Changing an antibody Fv against a DUF4911 domain-containing protein

The target, a DUF4911 domain-containing protein from a Deltaproteobacteria bacterium, has this sequence: MRETVTVHVRIPRREIAYFNFLLESYEGLASVSTLDPKEGVLELQVPPELMGELEAFLSGLREEIPLELLEVEPPQAP

The starting binder is this antibody Fv: VH: QVQLQESGAEVMKPGASVKISCKATGYTIKKYTTEWMKQRPGGGLEYIGEIDASFGRTYYNEKFKGKATFTADTSSNTAYMQLSSLTSEDSAVYYCARGLLTIEYWGQGTTLTVSS VL: DIELTQSPATLSVTPGDSVSLSCRASQSVDVFLHWYQQKSHEPPRLLIKYVSVLQSGIPSRFSGSGSGTDFTLSINSVETEDFGMYFCGQGLSTPITFGGGTKLEIK

In silico complex, binder last:
Amino acid sequence: MRETVTVHVRIPRREIAYFNFLLESYEGLASVSTLDPKEGVLELQVPPELMGELEAFLSGLREEIPLELLEVEPPQAP
Amino acid sequence: QVQLQESGAEVMKPGASVKISCKATGYTIKKYTTEWMKQRPGGGLEYIGEIDASFGRTYYNEKFKGKATFTADTSSNTAYMQLSSLTSEDSAVYYCARGLLTIEYWGQGTTLTVSS
Amino acid sequence: DIELTQSPATLSVTPGDSVSLSCRASQSVDVFLHWYQQKSHEPPRLLIKYVSVLQSGIPSRFSGSGSGTDFTLSINSVETEDFGMYFCGQGLSTPITFGGGTKLEIK
Repeated sequence: MRETVTVHVRIPRREIAYFNFLLESYEGLASVSTLDPKEGVLELQVPPELMGELEAFLSGLREEIPLELLEVEPPQAP
Repeated sequence: QVQLQESGAEVMKPGASVKISCKATGYTIKKYTTEWMKQRPGGGLEYIGEIDASFGRTYYNEKFKGKATFTADTSSNTAYMQLSSLTSEDSAVYYCARGLLTIEYWGQGTTLTVSS
Repeated sequence: DIELTQSPATLSVTPGDSVSLSCRASQSVDVFLHWYQQKSHEPPRLLIKYVSVLQSGIPSRFSGSGSGTDFTLSINSVETEDFGMYFCGQGLSTPITFGGGTKLEIK
């Protein structure tokens, strides 16, 4: 049974700490891990019912920093 | 209130080009992607592609490469799709929509009729 | 391309009936399955995103379920404004694809 949706984003390396700090203020929205620190690729795990909130968070952040939505991966990759 | 207003219906001759506009209100097109869809008579929906105005990035479904071209004007908050070398197979309703993670709000649609 | 197959093609029901619409994907789309409603002469509108999450403003009589390749849109006690076309769409794999639709019509 799946509990989260996986989303990948790319941001400038210098913004990773800022991104993590901002995301932390949205208690329970998503967990984040860094997949590629050199390229600034982050992995987000989001409950499906909160995808709308994640979209609002990402769209708001796109006014401040370059944020690119990458391919989405299923949580159950082999 | 989020709205996407498309340009009006077009009647075109084969071989011509048309440019459909999609003016967004209630949000800034730089914050989202603009998605484009085609709906044939009979109801089928096809995804044409998208433009991310923040990065100038486009994606085109392989079926529409060379047919569709996306641009955006952030100062007027308007996205555009140009369809070239029109044929009768291009007759359809064309929608723009706001995206990022989901295709959420759709424009009213632009009916394109290509006839000789 | 991921093919989405909707069934039945047409459902004829009386207001007050409860119905279920099926969408099957040719390969797993995980939770990236969305449902759209299109009434006559209107654009599609998003009803349900990520299988089961109602879009803001959508009545609670709509619900979604399923996983992987098999998905269901349910309408509990159909109202007269619910008649129209229903499409599923997948957002996992590019190109984004849509099902052929189910027409919900009055019996």

The prefixes H: and L: mark the binder's heavy and light chains, each numbered sequentially, and residues without a prefix belong to the target. Nothing here has been tested in an assay: all structures and effects on binding are computed.

The site combines a helical stretch from Met51 to Glu63, the loop that follows it, and a strand carrying Val5 and Val7. Initially, CDR-H3 lies against the helix, CDR-H1 meets Ser59, Arg62 and Glu63, and CDR-H2 reaches Arg62 and Pro66 to Glu68. The light chain covers Val5, Met51, Val72 and prolines near the C-terminus. The starting design is the first running best.

The predicted binding outcome for H:Phe55Leu/H:Leu100Met, with the running best as the point of comparison, is a loss. H:Phe55 in CDR-H2 rests on Pro66, Leu67 and Glu68, while H:Leu100 in CDR-H3 nestles among Glu55, Leu58, Ser59 and Arg62. The mutant cannot be placed reliably on the target. Both replacements are hydrophobic, so shape may matter at one or both positions.

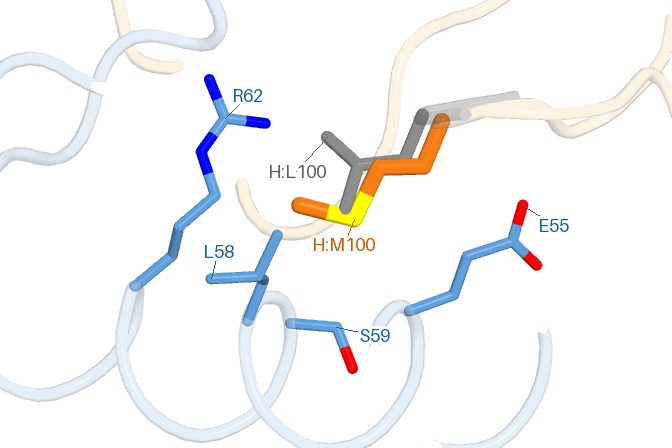
H:Leu100Met beside Glu55, Leu58, Ser59 and Arg62, with the old side chain gray, the new one orange and target residues blue. These views use one predicted model apiece and draw its polar contacts as dashes; the description keeps to bonds found in a majority of the models.

With L:Ser93Arg, the modelled association of this binder with the target seems to deteriorate. The CDR-L3 serine has no lasting contact with the target, yet the arginine leaves the binding arrangement uncertain. The contacts do not explain why.

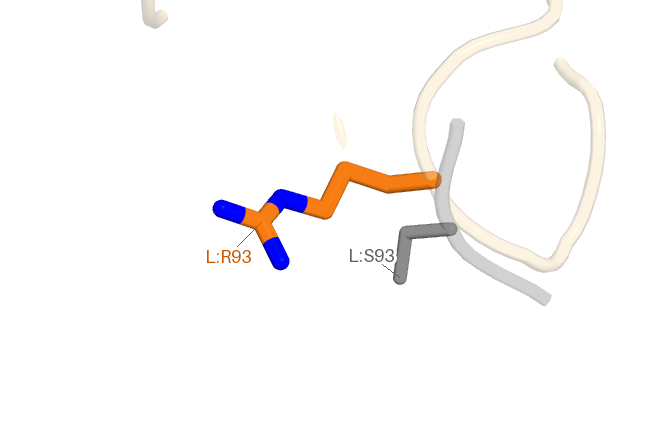
L:Ser93Arg, with no target residue near enough to be drawn.

The H:Tyr32Phe/L:Val53Thr mutant looks, by prediction, like neither a better nor a worse binder than the running best. In CDR-H1, phenylalanine gives up the tyrosine's hydrogen bond to Ser59 but still leans on that residue. In CDR-L2, threonine loses the valine's faint touch on Glu49. The hydroxyl seems dispensable here, but the running best stays as it is.

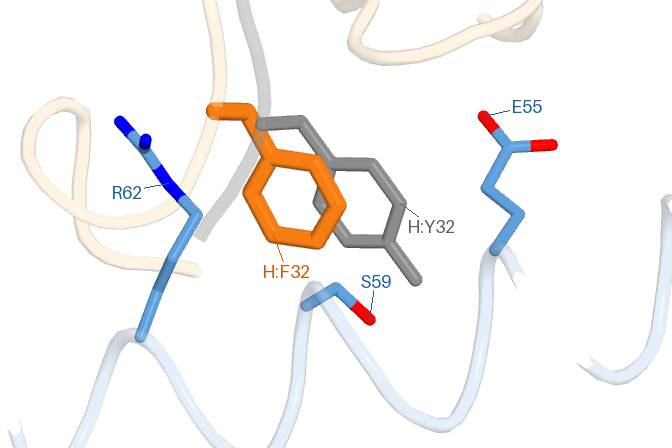
H:Tyr32Phe near Glu55, Ser59 and Arg62.

Adding H:Asp52Asn/H:Leu100Tyr/H:Glu104Gly/L:Tyr50Arg to the binder is expected to make binding weaker. No dependable complex emerges. Glycine removes a negative charge close to Glu55, which could be useful in principle. However, asparagine cannot keep the salt bridge from H:Asp52 in CDR-H2 to Arg62, tyrosine brings bulk to the H:Leu100 site, and arginine puts a charge where L:Tyr50 in CDR-L2 covers Met51. Any of these could be responsible.

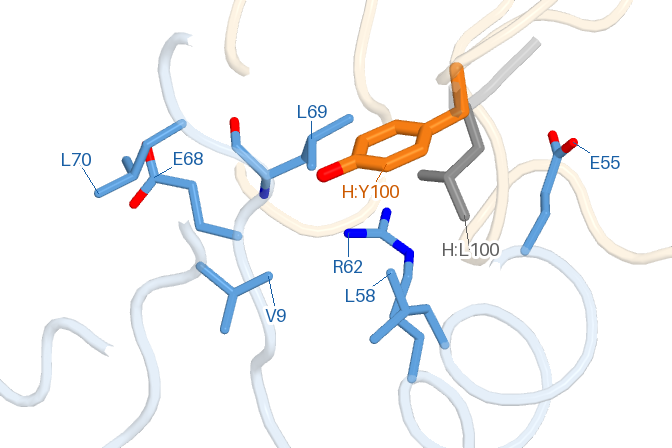
H:Leu100Tyr, overlaid on the earlier design's pose, near Glu55, Leu58, Arg62 and Leu69.

In our computational screen, H:Asp52Thr/L:Tyr50Lys is predicted to weaken binding. Again the binder finds no convincing position. Like the previous mutant, it removes both the carboxylate that pairs with Arg62 and the ring against Met51, suggesting that at least one of them matters.

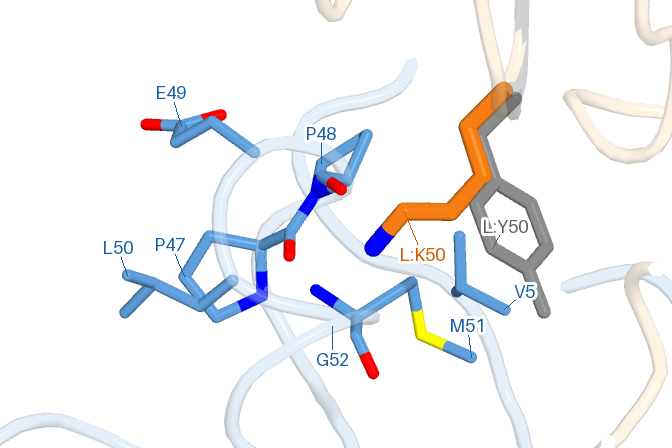
L:Tyr50Lys, overlaid on the earlier design's pose, near Pro48, Glu49, Met51 and Gly52.

For L:Asp30Ser, the computed binding outcome against the running best is a gain. The CDR-L1 aspartate forms a salt bridge with Arg2 and presses against Pro74 and Pro75. Serine drops the bridge and only grazes the prolines, while H:Leu100 gains contact with Leu69. An exposed salt bridge can be worth little, and removing an acid beside a glutamate-rich target may help the binder settle. This mutant becomes the running best.

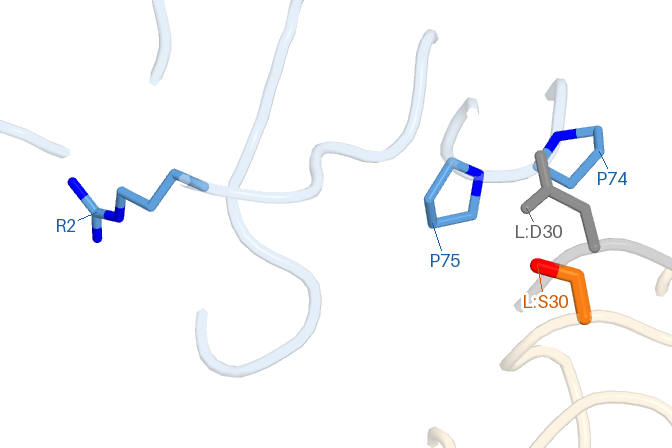
L:Asp30Ser near Arg2, Pro74 and Pro75.

With H:Asp52Leu/H:Thr102Phe, the predicted association seems to deteriorate sharply. Nonpolar side chains replace the salt-bridge partner of Arg62 and the CDR-H3 threonine that hydrogen-bonds to Glu55, and no trustworthy arrangement results. Stranding charged target residues against hydrophobic groups is a plausible cause.

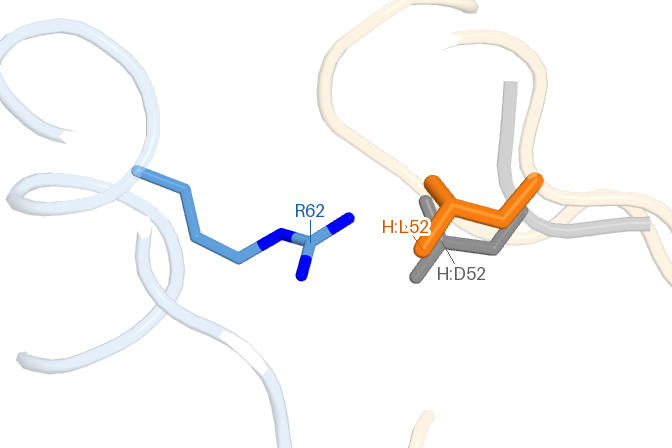
H:Asp52Leu, overlaid on the earlier design's pose, beside Arg62.

L:Ser93Arg, now added alongside L:Ser30, looks in the model like a worse binder than the running best. Neither serine nor arginine holds a steady contact with the target, so the long side chain brings no visible benefit, and the reason for the loss is unclear.

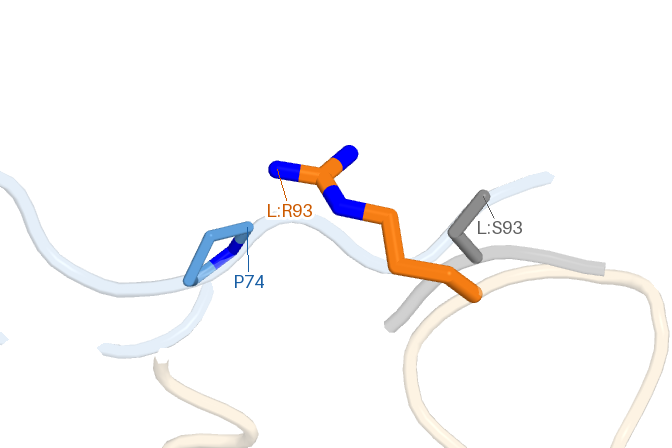
L:Ser93Arg near Pro74.

Adding H:Lys31Asn/H:Ser54Gln should, by prediction, make binding tighter. In CDR-H1, asparagine keeps the lysine's backbone hydrogen bond to Arg62, hydrogen-bonds to Glu63, and fits against Ser59, Arg62 and Glu63. In CDR-H2, the serine only brushes Arg62, whereas glutamine lies along it and hydrogen-bonds to the backbone of Arg62 and Leu67. Elsewhere, H:Leu101 gains Leu54 and H:Thr102 loses its bond to Glu55. Amides seem well suited to the polar groups exposed where the helix ends, though neither change is tested alone. Both join the running best.

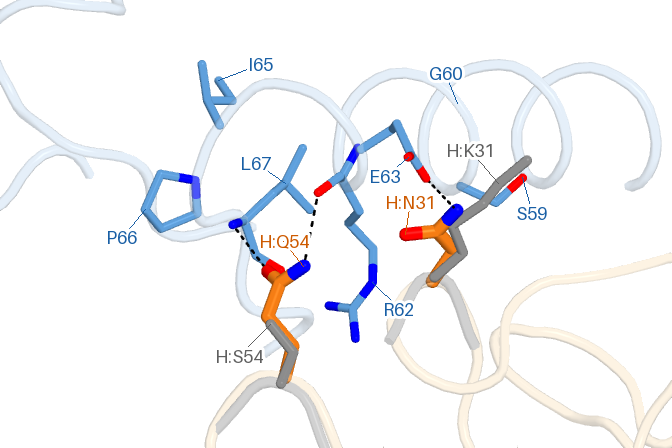
H:Lys31Asn/H:Ser54Gln near Ser59, Arg62, Glu63 and Leu67.

In the screen, H:Leu100Asn/L:Phe32Leu is predicted to weaken binding greatly. Asparagine hydrogen-bonds to Ser59 and Arg62 but forfeits the leucine's fit against Glu55 and Leu69. In CDR-L1, leucine keeps the phenylalanine's contacts with Val5 and Val72 but no longer reaches Glu73 or Pro74. The binder shifts, H:Lys30 loses its backbone bond to Arg62, and H:Asp52 ends up near the like-charged Glu68. The new hydrogen bonds apparently cannot repay the lost nonpolar contact.

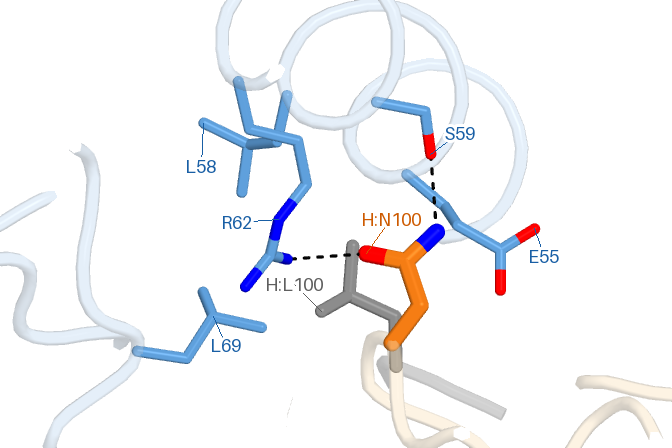
H:Leu100Asn among Glu55, Leu58, Ser59, Arg62 and Leu69.

The modelled outcome for H:Asp52Glu/H:Gln54Trp/H:Leu101Met/L:Tyr50Trp, relative to the running best, is a large loss. Glutamate keeps the charge of H:Asp52 but sits by Glu68 instead of pairing with Arg62. H:Trp54 trades the glutamine's backbone bonds for contact with Pro12 and Pro66. H:Met101 reaches Val7 but loses Leu54 and the backbone bond to Glu55, while L:Trp50 stays on Met51 and adds a hydrogen bond to Glu55. The binder moves and CDR-H1 loosens its original hold on Arg62, perhaps because the larger CDR-H2 side chains do not fit the old arrangement.

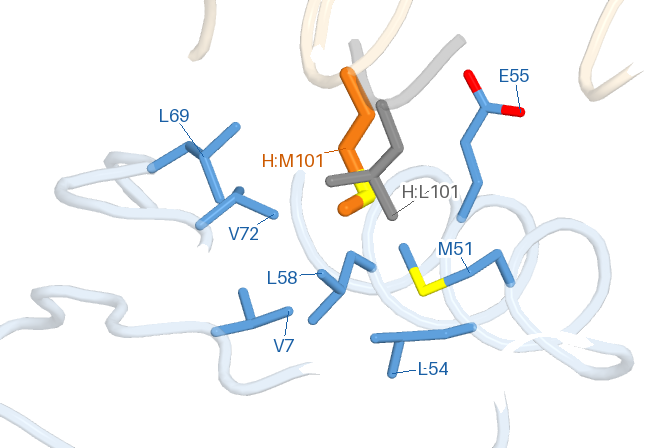
H:Leu101Met among Val7, Met51, Leu54, Glu55 and Leu69.

With H:Tyr32Phe/H:Gln54Lys, the computed association seems to worsen. Phenylalanine loses the hydrogen bond to Ser59 and the contact with Glu55. Lysine still bonds to the Arg62 backbone and touches Pro66, but misses Leu67. Since H:Tyr32Phe was tolerated in an earlier mutant, suspicion falls on the lysine, which can only donate hydrogen bonds where glutamine can also accept them.

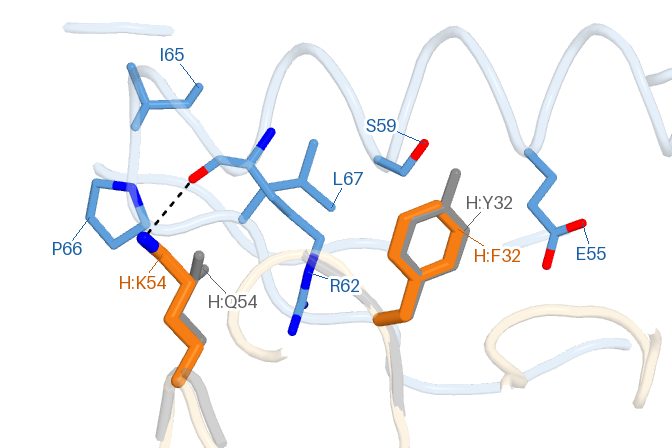
H:Gln54Lys/H:Tyr32Phe near Glu55, Ser59, Arg62, Pro66 and Leu67.

The H:Tyr32Thr/H:Phe55Lys/L:Lys49Arg/L:Tyr50Trp mutant looks like a far worse predicted binder than the running best. Threonine scarcely reaches Ser59, and lysine abandons the phenylalanine's patch from Pro66 to Glu68 and approaches the like-charged Arg10. The framework arginine gains a salt bridge to Glu55, and tryptophan keeps Met51, but contacts with Arg62, Leu54 and Val5 are lost elsewhere. Removing the heavy-chain rings probably outweighs the new bridge.

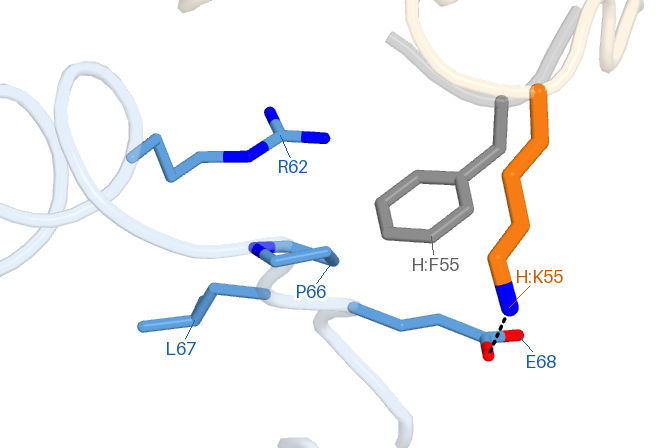
H:Phe55Lys near Arg62, Pro66, Leu67 and Glu68.

Adding L:Ser30Thr/L:Val31Tyr/L:Phe32Trp/L:Ser93Arg is expected to make binding tighter. L:Thr30 stays peripheral, skimming Pro75. L:Tyr31 leaves the valine's partners, Pro48 and Pro75, to lie on Glu3 and Val5 and hydrogen-bond to Glu3. L:Trp32 keeps Val5 and exchanges Val72 to Pro74 for Val7 and Met51. L:Arg93 now rests on Pro74 and bonds to the Val72 backbone. Meanwhile, H:Arg98 and the H:Thr102 backbone engage Glu55, though H:Asn31 loses some contact with Arg62 and Glu63.

The larger rings plausibly cover the hydrophobic strand better. L:Ser93Arg was unfavorable alone, so it may depend on the rearranged CDR-L1 or simply be carried by the other changes. All four enter the running best.

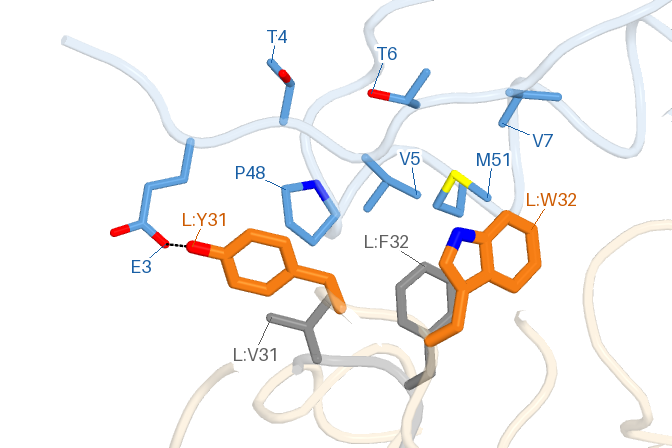
L:Phe32Trp/L:Val31Tyr near Glu3, Val5, Val7, Pro48 and Met51.

In the screen, H:Tyr32Ser/H:Gln54Leu/H:Gly99Arg/L:Val31Glu, which replaces the newly acquired L:Tyr31, is predicted to weaken binding severely. The mutant has no well-defined placement. Serine removes the ring against Glu55 and Ser59, leucine cannot make the glutamine's hydrogen bonds, arginine may crowd CDR-H3 where glycine just touches Glu55, and glutamate could repel Glu3. Their separate effects are unknown.

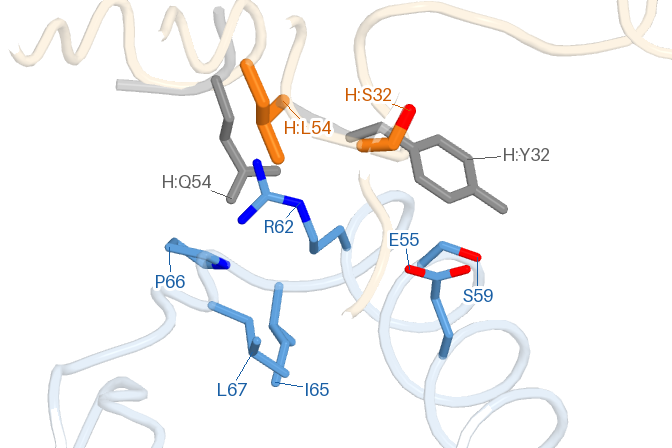
H:Gln54Leu/H:Tyr32Ser, overlaid on the earlier design's pose, near Glu55, Ser59, Arg62 and Leu67.

The best design overall carries H:Lys31Asn/H:Ser54Gln/L:Asp30Thr/L:Val31Tyr/L:Phe32Trp/L:Ser93Arg. It is predicted to bind far better than the start, with a confidently modelled interface.

Its sequence is: VH: QVQLQESGAEVMKPGASVKISCKATGYTIKNYTTEWMKQRPGGGLEYIGEIDAQFGRTYYNEKFKGKATFTADTSSNTAYMQLSSLTSEDSAVYYCARGLLTIEYWGQGTTLTVSS VL: DIELTQSPATLSVTPGDSVSLSCRASQSVTYWLHWYQQKSHEPPRLLIKYVSVLQSGIPSRFSGSGSGTDFTLSINSVETEDFGMYFCGQGLRTPITFGGGTKLEIK

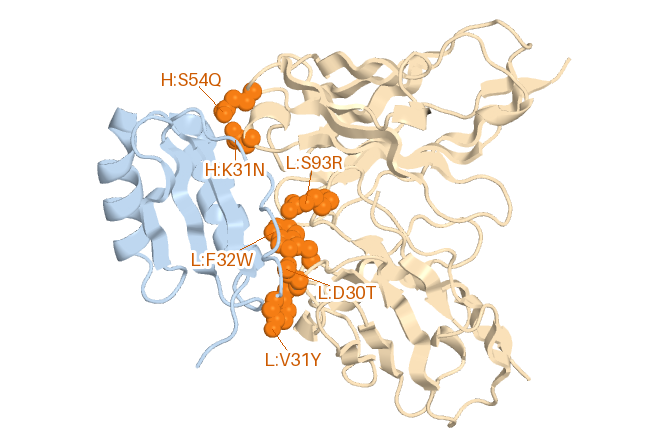
The whole final complex, with the target pale blue, the binder pale orange and side chains that differ from the start as orange spheres.

Against this target, the predictions favor a hydrophobic center with precisely placed polar partners, although most positions were changed only in combination. H:Leu100 and H:Leu101 fill the space between the helix and Leu69. Aromatic rings suit H:32 by Ser59, H:55 by Pro66, L:50 over Met51, and L:31 and L:32 along the strand. Arg62 is best met by the short acid H:Asp52, with the amides H:Asn31 and H:Gln54 around the helix end. H:Arg98 and the CDR-H3 backbone answer Glu55, H:Arg57 pairs with Glu68, and L:Thr94 bonds to Glu71.

The predictions favor a small neutral residue over aspartate at L:30, and support L:Arg93 only together with the remodelled CDR-L1. They argue against replacing H:Asp52 or H:Leu100, shrinking or charging the interface rings, and trading nonpolar contact for an extra hydrogen bond or salt bridge.